The starting design is an 80-residue, three-helix minibinder modelled against shikimate kinase from Pseudomonadota.

Target sequence: MTRSENIYLVGLMGAGKTTIGRQLARALKLPFYDSDKAIEERTGVDIPTIFEFEGEEGFRDREQKMIQQLTQMEGIVLATGGGAILREENRRLLKENGFIVYLQCSVERILERTRRDTQRPLLKTDNPRDRIESLFAQREPLYLSCADFKIDTGVMQSKEVVSHILEEYNSVNR

Starting binder: SNEWWKKLFAVLLKQRLKKEGLDSKFDEEELEELIDEVFPEFLDFLEEMGLSTDLEVWDASDFKAVAQVFLDEYFKKAQQ

Computed backbone of the complex, before any changes:
């Protein structure tokens, strides 16, 4: 299986990974997987229970194991959890085995612009907005580093997003 | 649905109570009442931050990360 026959969606919550992923899968006549749902189906245990008994590291271990399995499949569309790219091994598996689309939403763009405004000094406090901005800022370079294609889903409808992704996918998957 | 996400939030809240040394101060009924009180506050927090309160667009990883920020704020205020 070549890397370009699989499509992997990365990005933060609200970016439309599941909605766009299902539409892409239907258009390409490929199976669709959501890594969170696949974990629950494989283990027979819901994710809240995994967090309760195994903590975050247990969840991350299961997520990594699931990504290892899914990236070895041929011709799938996969929506990944927003934190899946935090582990280097997951980034490697995705980059080696498929076409990665970073779905960026308008909320991320708003936070990015605020971070770049140095004319108004941000209060150096423990306020929750700064902490959320920091959390998301940690992820943006990782999404960009592994993505083959980036598209802003906050400014267009899902059908248009899907059309642009298909165009790019077909142009590289010749 | 919100029930699955409320369950995940409840797990995170319980873990925070244990970290704060407060888990023994709540029986099961009192804990359920606390979850019912705090979860709507978390949804309000999401709205204040400009984040979607349509939880169907979330994944577990992002939910947990943002919920931890909220819980840090919640317990910081509770200790004033």
């Amino acid at each position: 299986m070549t890397r370009s026959e699989n499509i992997y969606l990365v990005g933060l919550m609200g970016a439309g990974k599941t909605t766009i992923g299902r539409q892409l899968a239907r258009a390409l006549k490929l199976p669709f997987y959501d890594s969170d749902k696949a974990i629950e189906e494989r283990t027979g245990v819901d994710i809240p229970t995994i967090f309760e008994f195994e903590g975050e590291e247990g969840f991350r271990d299961r997520e990594q194991k699931m990504i290892q399995q899914l990236t070895q499949m041929e011709g799938i569309v996969l929506a990944t959890g927003g934190g899946a790219i935090l582990r280097e091994e997951n980034r490697r598996l995705l980059k080696e085995n498929g076409f990665i689309v970073y779905l960026q939403c308008s909320v991320e763009r708003i936070l990015e612009r605020t971070r770049r405004d140095t004319q108004r000094p941000l209060l150096k406090t423990d306020n929750p907005r700064d902490r959320i901005e920091s959390l998301f800022a940690q992820r943006e370079p990782l999404y960009l580093s592994c993505a083959d294609f980036k598209i802003d889903t906050g400014v267009m409808q899902s059908k248009e997003v899907v059309s642009h992704i298909l165009e790019e996918y077909n142009s590289v998957n010749r | 649905s919100n029930e699955w996400w409320k369950k995940l939030f409840a797990v995170l809240l319980k873990q925070r109570l244990k970290k704060e040394g407060l888990d023994s101060k709540f029986d099961e009924e009192e804990l359920e009442e606390l979850i019912d009180e705090v979860f709507p506050e978390f949804l309000d927090f999401l709205e204040e931050m400009g984040l979607s309160t349509d939880l169907e667009v979330w994944d577990a990883s992002d939910f947990k990360a943002v919920a931890q920020v909220f819980l840090d704020e919640y317990f910081k205020k509770a200790q004033q």

The binder's first helix lies across the target's P48 and F51, while its second and third meet around target P128 and I132. Between those two helices, a loop runs past target M13 and G14, with binder D59 and D62 pairing with target K17 and R139.

Every structure and outcome here is a computed prediction, untested at the bench. Each step makes replacements in the binder's parent sequence, the best so far, and only an improvement is carried forward.

## Step 1: Position 64

Does K64->S cost any predicted binding? No, it brings a large gain and becomes the parent sequence. Serine gives up lysine's salt bridge to target E56 but still touches target F51, which binder L12 now reaches too. A smaller side chain may let the binder settle closer around that ring.

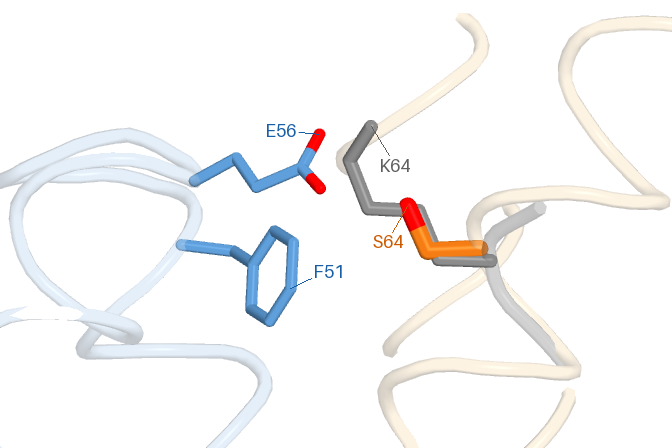
K64->S beside target F51 and E56, with the old side chain gray, the new one orange and target residues blue. Throughout, dashed lines are the polar contacts of just the one model drawn; only those that persist from model to model count as bonds in the text.

## Step 2: Positions 22, 64 and 79

Does L22->I + S64->R + Q79->N undermine the parent sequence? Yes, predicted binding falls. Arginine restores the bridge to target E56, and binder L12 leaves target F51, reversing the previous changes. Positions 22 and 79 have no lasting target contact, so arginine is the likeliest cause.

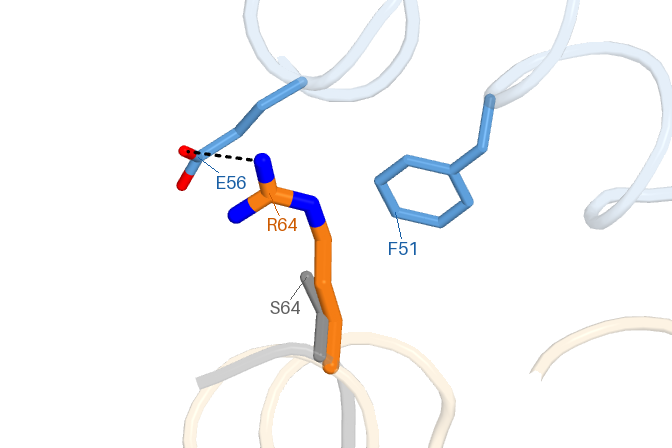
S64->R beside target F51 and E56.

## Step 3: Positions 8, 49 and 64

Suppose L8->V + M49->D + S64->Y were present: would predicted binding be poorer? Yes, far poorer, and the binder cannot be placed reliably. The replacements shorten a side chain resting on target P48 and F51, put charge where methionine met target P128 and I132, and add bulk at 64. Any could be responsible.

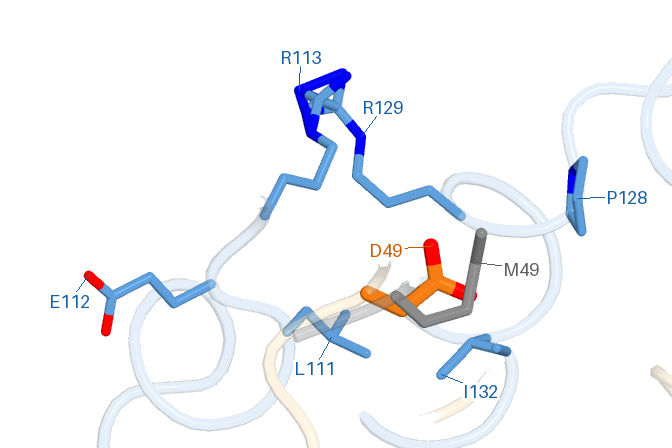
M49->D near target P128, R129 and I132.

## Step 4: Positions 60 and 69

Does A60->F + V69->E cost predicted binding? Yes, a great deal, leaving no trustworthy docking arrangement. In the parent sequence, A60 nestles against target I47 and F59, and V69 against target P128, R131 and I132. Phenylalanine may not fit the first site, and glutamate may bury charge in the second.

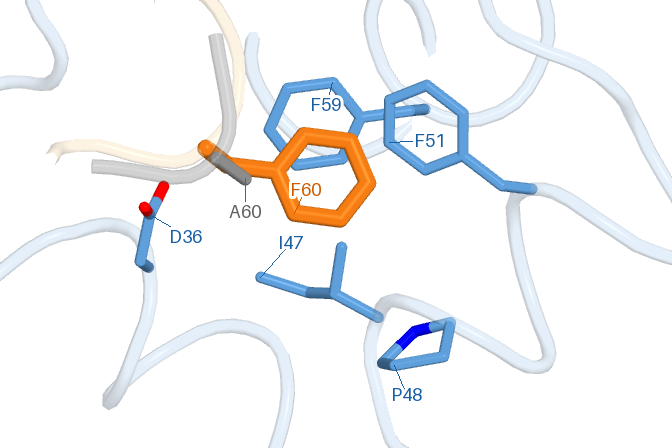
A60->F laid onto the parent's pose, near target D36, I47 and F59.

## Step 5: Positions 12 and 45

Does L12->Q + F45->E undercut what the parent sequence does well? Yes, the predicted loss is large. Glutamine only grazes target F51, while glutamate loses target I132 and scarcely reaches P128. Binder L51 also leaves target I132. Polar side chains seem poor substitutes on these hydrophobic patches, though their effects cannot be separated.

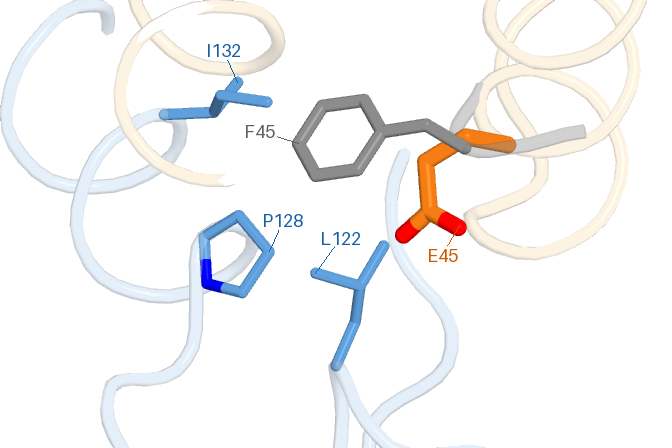
F45->E near target P128 and I132.

## Step 6: Position 48

With E48->G, would this be a poorer binder in the model? No, about as good, so the parent sequence stays. The hydrogen bond to target R129 comes from the binder's backbone, and glycine keeps it.

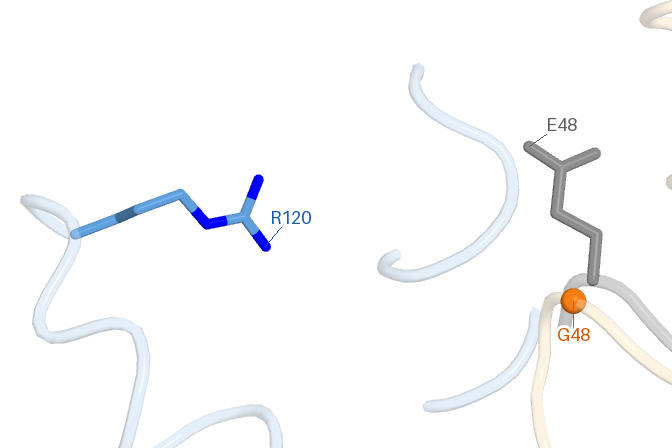
E48->G near target R120.

## Step 7: Positions 8, 60 and 64

Is there a predicted price for L8->F + A60->P + S64->Q? Yes, a steep one. Phenylalanine retains target P48 and F51, and glutamine hydrogen-bonds to target E56. But proline, lacking a backbone NH, loses alanine's hydrogen bond to target D36, along with its contact with target F59. Binder W4 and L12 also leave target E40 and F51, respectively, suggesting a wider disturbance.

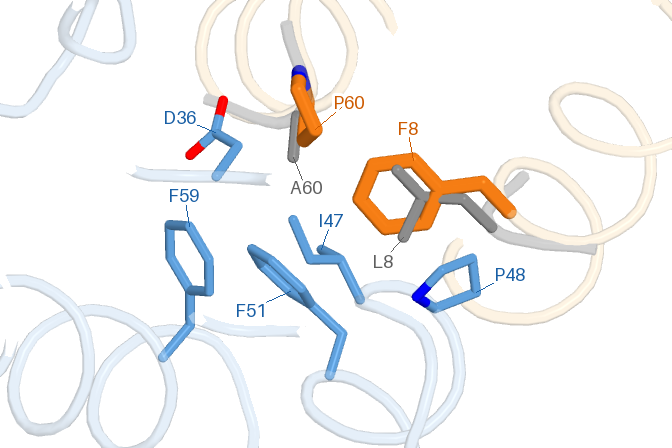
A60->P + L8->F near target D36, I47, P48 and F51.

## Step 8: Position 49

Does M49->Y undermine the parent's predicted binding? No, it keeps pace without displacing the parent. Tyrosine covers target P128, R129 and I132 as methionine does, so this site appears to accept either large side chain.

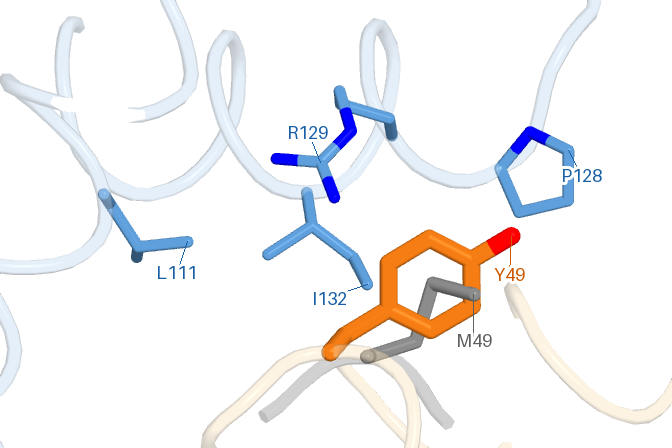
M49->Y against target P128, R129 and I132.

## Step 9: Position 73

Suppose E73->A were present: would modelled binding suffer? No, it stays about level. Alanine hardly reaches target P128, where glutamate rested. Binder M49 also loses that proline, and binder V57 its backbone bond to target G14, with little apparent consequence.

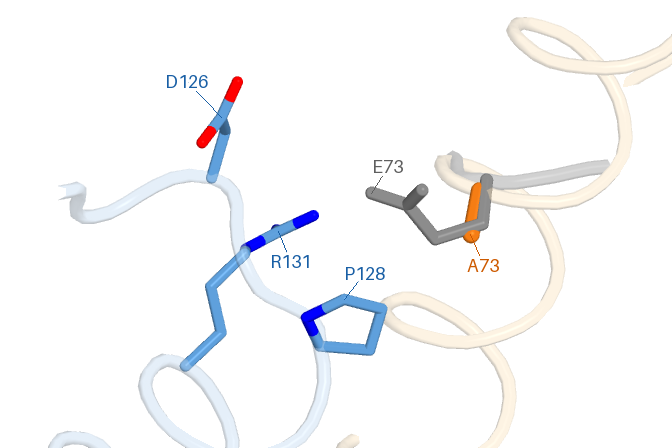
E73->A near target D126, P128 and R131.

## Step 10: Positions 50, 62 and 66

Does G50->Q + D62->E + V66->I cost predicted binding? Yes, binding is lost. Glutamate keeps the bridge to target R139 and adds target L12 and G82, while isoleucine adds target I132. Yet position 50 stops brushing target I110, binder L12 leaves target F51, and binder V57 loses its bond to target G14. The larger side chains may nudge the binder out of register.

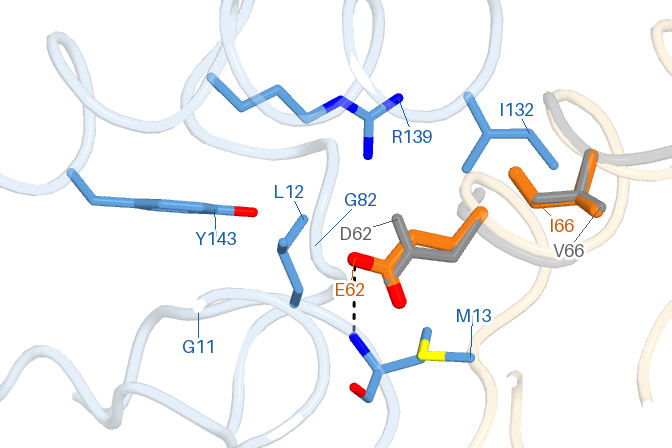
D62->E + V66->I near target L12, M13, G82, I132 and R139.

## Step 11: Positions 7, 59 and 65

Does K7->R + D59->N + A65->G erode the parent's strengths? Yes, predicted binding declines. Arginine keeps the bridge to target D46 and adds a hydrogen bond to target T49. Asparagine removes a like-charge encounter with target D36 but sacrifices the bridge to target K17. Glycine mostly loses alanine's contact with target L135 and may loosen the helix. Either loss could outweigh the gains.

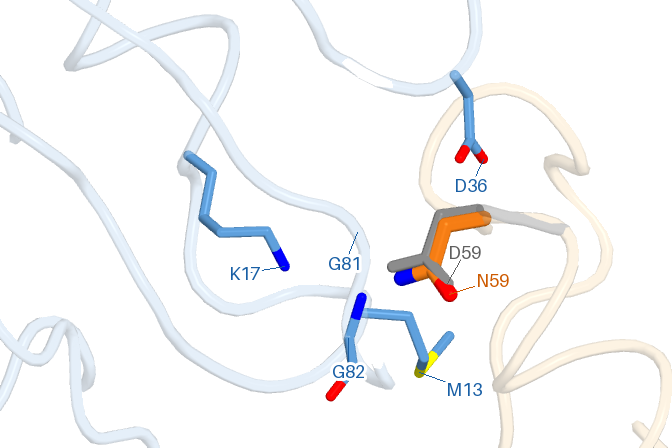
D59->N near target K17, D36, G81 and G82.

## Step 12: Position 48 again

Would E48->Q make a poorer binder in the model? No, about as good as before. Glutamine has no lasting target contact, even through its backbone, so neither the charge nor the bond to target R129 looks essential.

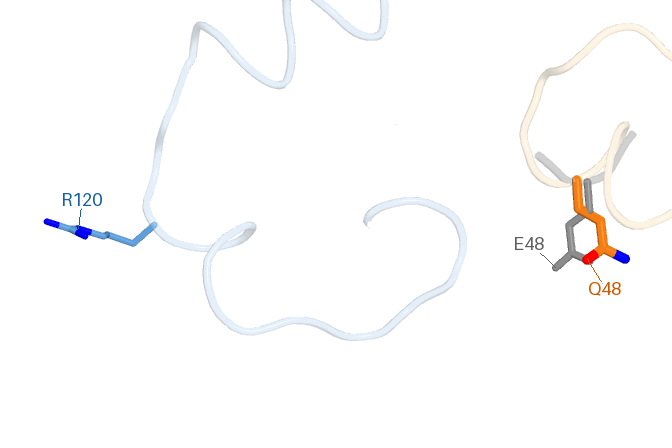
E48->Q near target R120.

## Step 13: Positions 4 and 30

Does W4->Y + E30->Q cost any predicted binding? No, it gains, and this becomes the parent sequence. Tyrosine keeps tryptophan's hydrogen bond to target E40 and its packing on E40 and P48, but releases I47. Binder S64 now hydrogen-bonds to target E56. Position 30 makes no steady contact but loses a negative charge, so the credit remains unassigned.

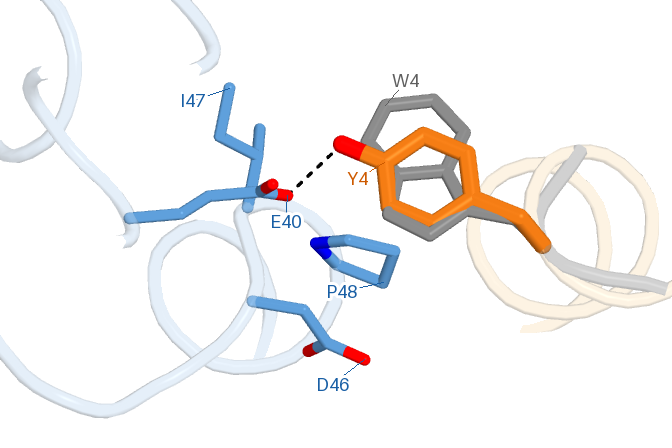
W4->Y near target E40, I47 and P48.

## Step 14: Positions 62 and 64

Does D62->K + S64->F undermine the new parent sequence? Yes, predicted binding drops sharply, and the binder's placement becomes uncertain. Lysine would face target R139 with a like charge where aspartate formed a salt bridge. Phenylalanine may also crowd serine's spot beside target F51 and E56.

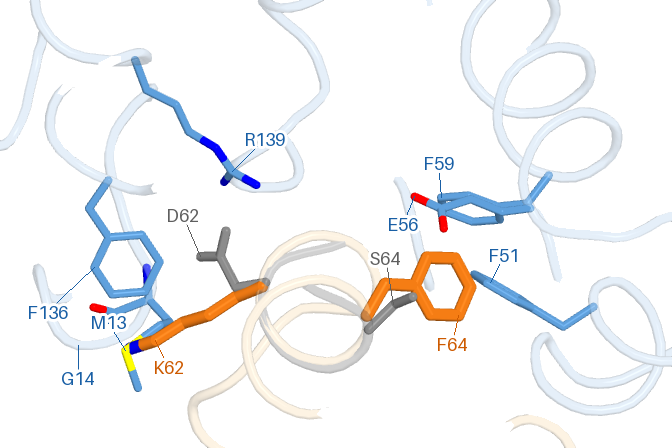
D62->K + S64->F laid onto the parent's pose, near target M13, F51, E56 and R139.

## Step 15: Position 58

Suppose W58->M were present: would predicted binding be weaker? Yes, it would. Methionine still touches target M13, but binder A65 and V66 lose target L135 and F136. Tryptophan's broad, rigid ring may help position the neighbouring helix.

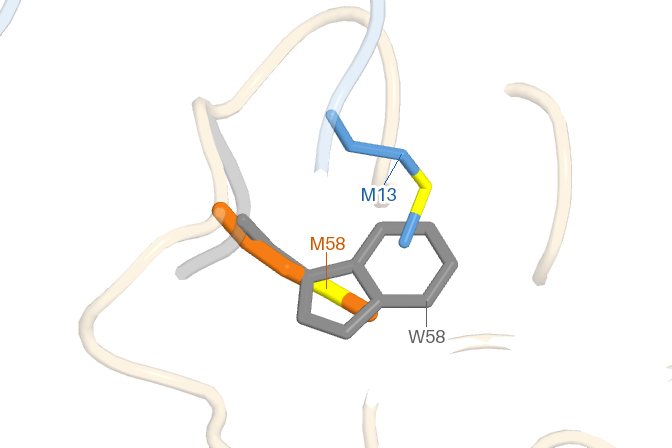
W58->M beside target M13.

## Step 16: Positions 8, 51 and 52

Does L8->E + L51->K + S52->Q carry a predicted cost? Yes, a heavy one. Glutamate still lies on target P48 and F51, now as a charge on a nonpolar surface. Lysine trades target I132 for M13 and a bridge to E108, while position 52 stops grazing target M13. Binder L12 and A65 lose their hydrophobic partners too. The new bridge apparently cannot compensate.

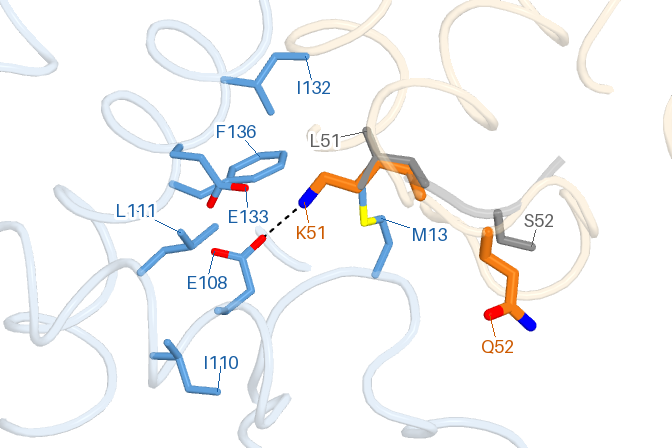
L51->K + S52->Q near target M13, E108 and I132.

## Step 17: Positions 26, 41 and 68

Does F26->Y + E41->M + Q68->K undermine the parent sequence? No, it builds on it, improving predicted binding, and is kept. Where glutamine had no lasting contact, lysine forms a salt bridge to target E56, while binder S64 loses its hydrogen bond there. Position 68 may supply that charge without crowding target F51. Positions 26 and 41 stay off the target but could contribute indirectly.

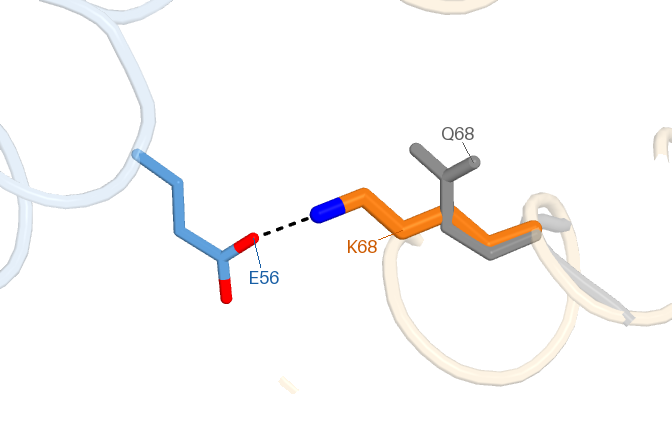
Q68->K beside target E56.

## What this target wants

The best design carries W4->Y + F26->Y + E30->Q + E41->M + K64->S + Q68->K. It is predicted to bind far better than the start, with a confidently modelled interface.

Final binder: SNEYWKKLFAVLLKQRLKKEGLDSKYDEEQLEELIDEVFPMFLDFLEEMGLSTDLEVWDASDFSAVAKVFLDEYFKKAQQ

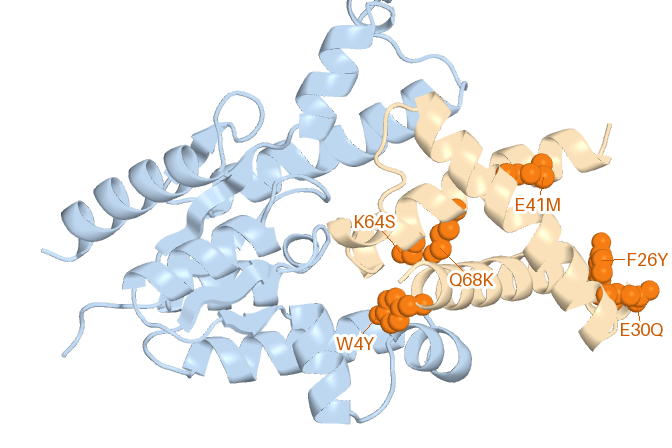
The final complex, with the target pale blue, the binder pale orange and side chains that differ from the start as orange spheres.

The predictions favor hydrophobic cover on two patches: binder L8, V11 and L12 around target F51, and binder F45, M49, L51 and V69 around target I132. Between them, they favor tryptophan at binder position 58 against target M13, with aspartates at 59 and 62 facing target K17 and R139. Small residues suit binder positions 60 and 64, with serine at 64 the clearest single gain. The best design also has Y4 hydrogen-bonding to target E40, and K7 and K68 pairing with target D46 and E56. Binder positions 48 and 73 look tolerant, and 49 accepts tyrosine.

Much of this is inferred from combined replacements, but the predictions argue against charge on the hydrophobic patches, bulk at 60 or 64, proline at 60, and giving up either aspartate's salt bridge.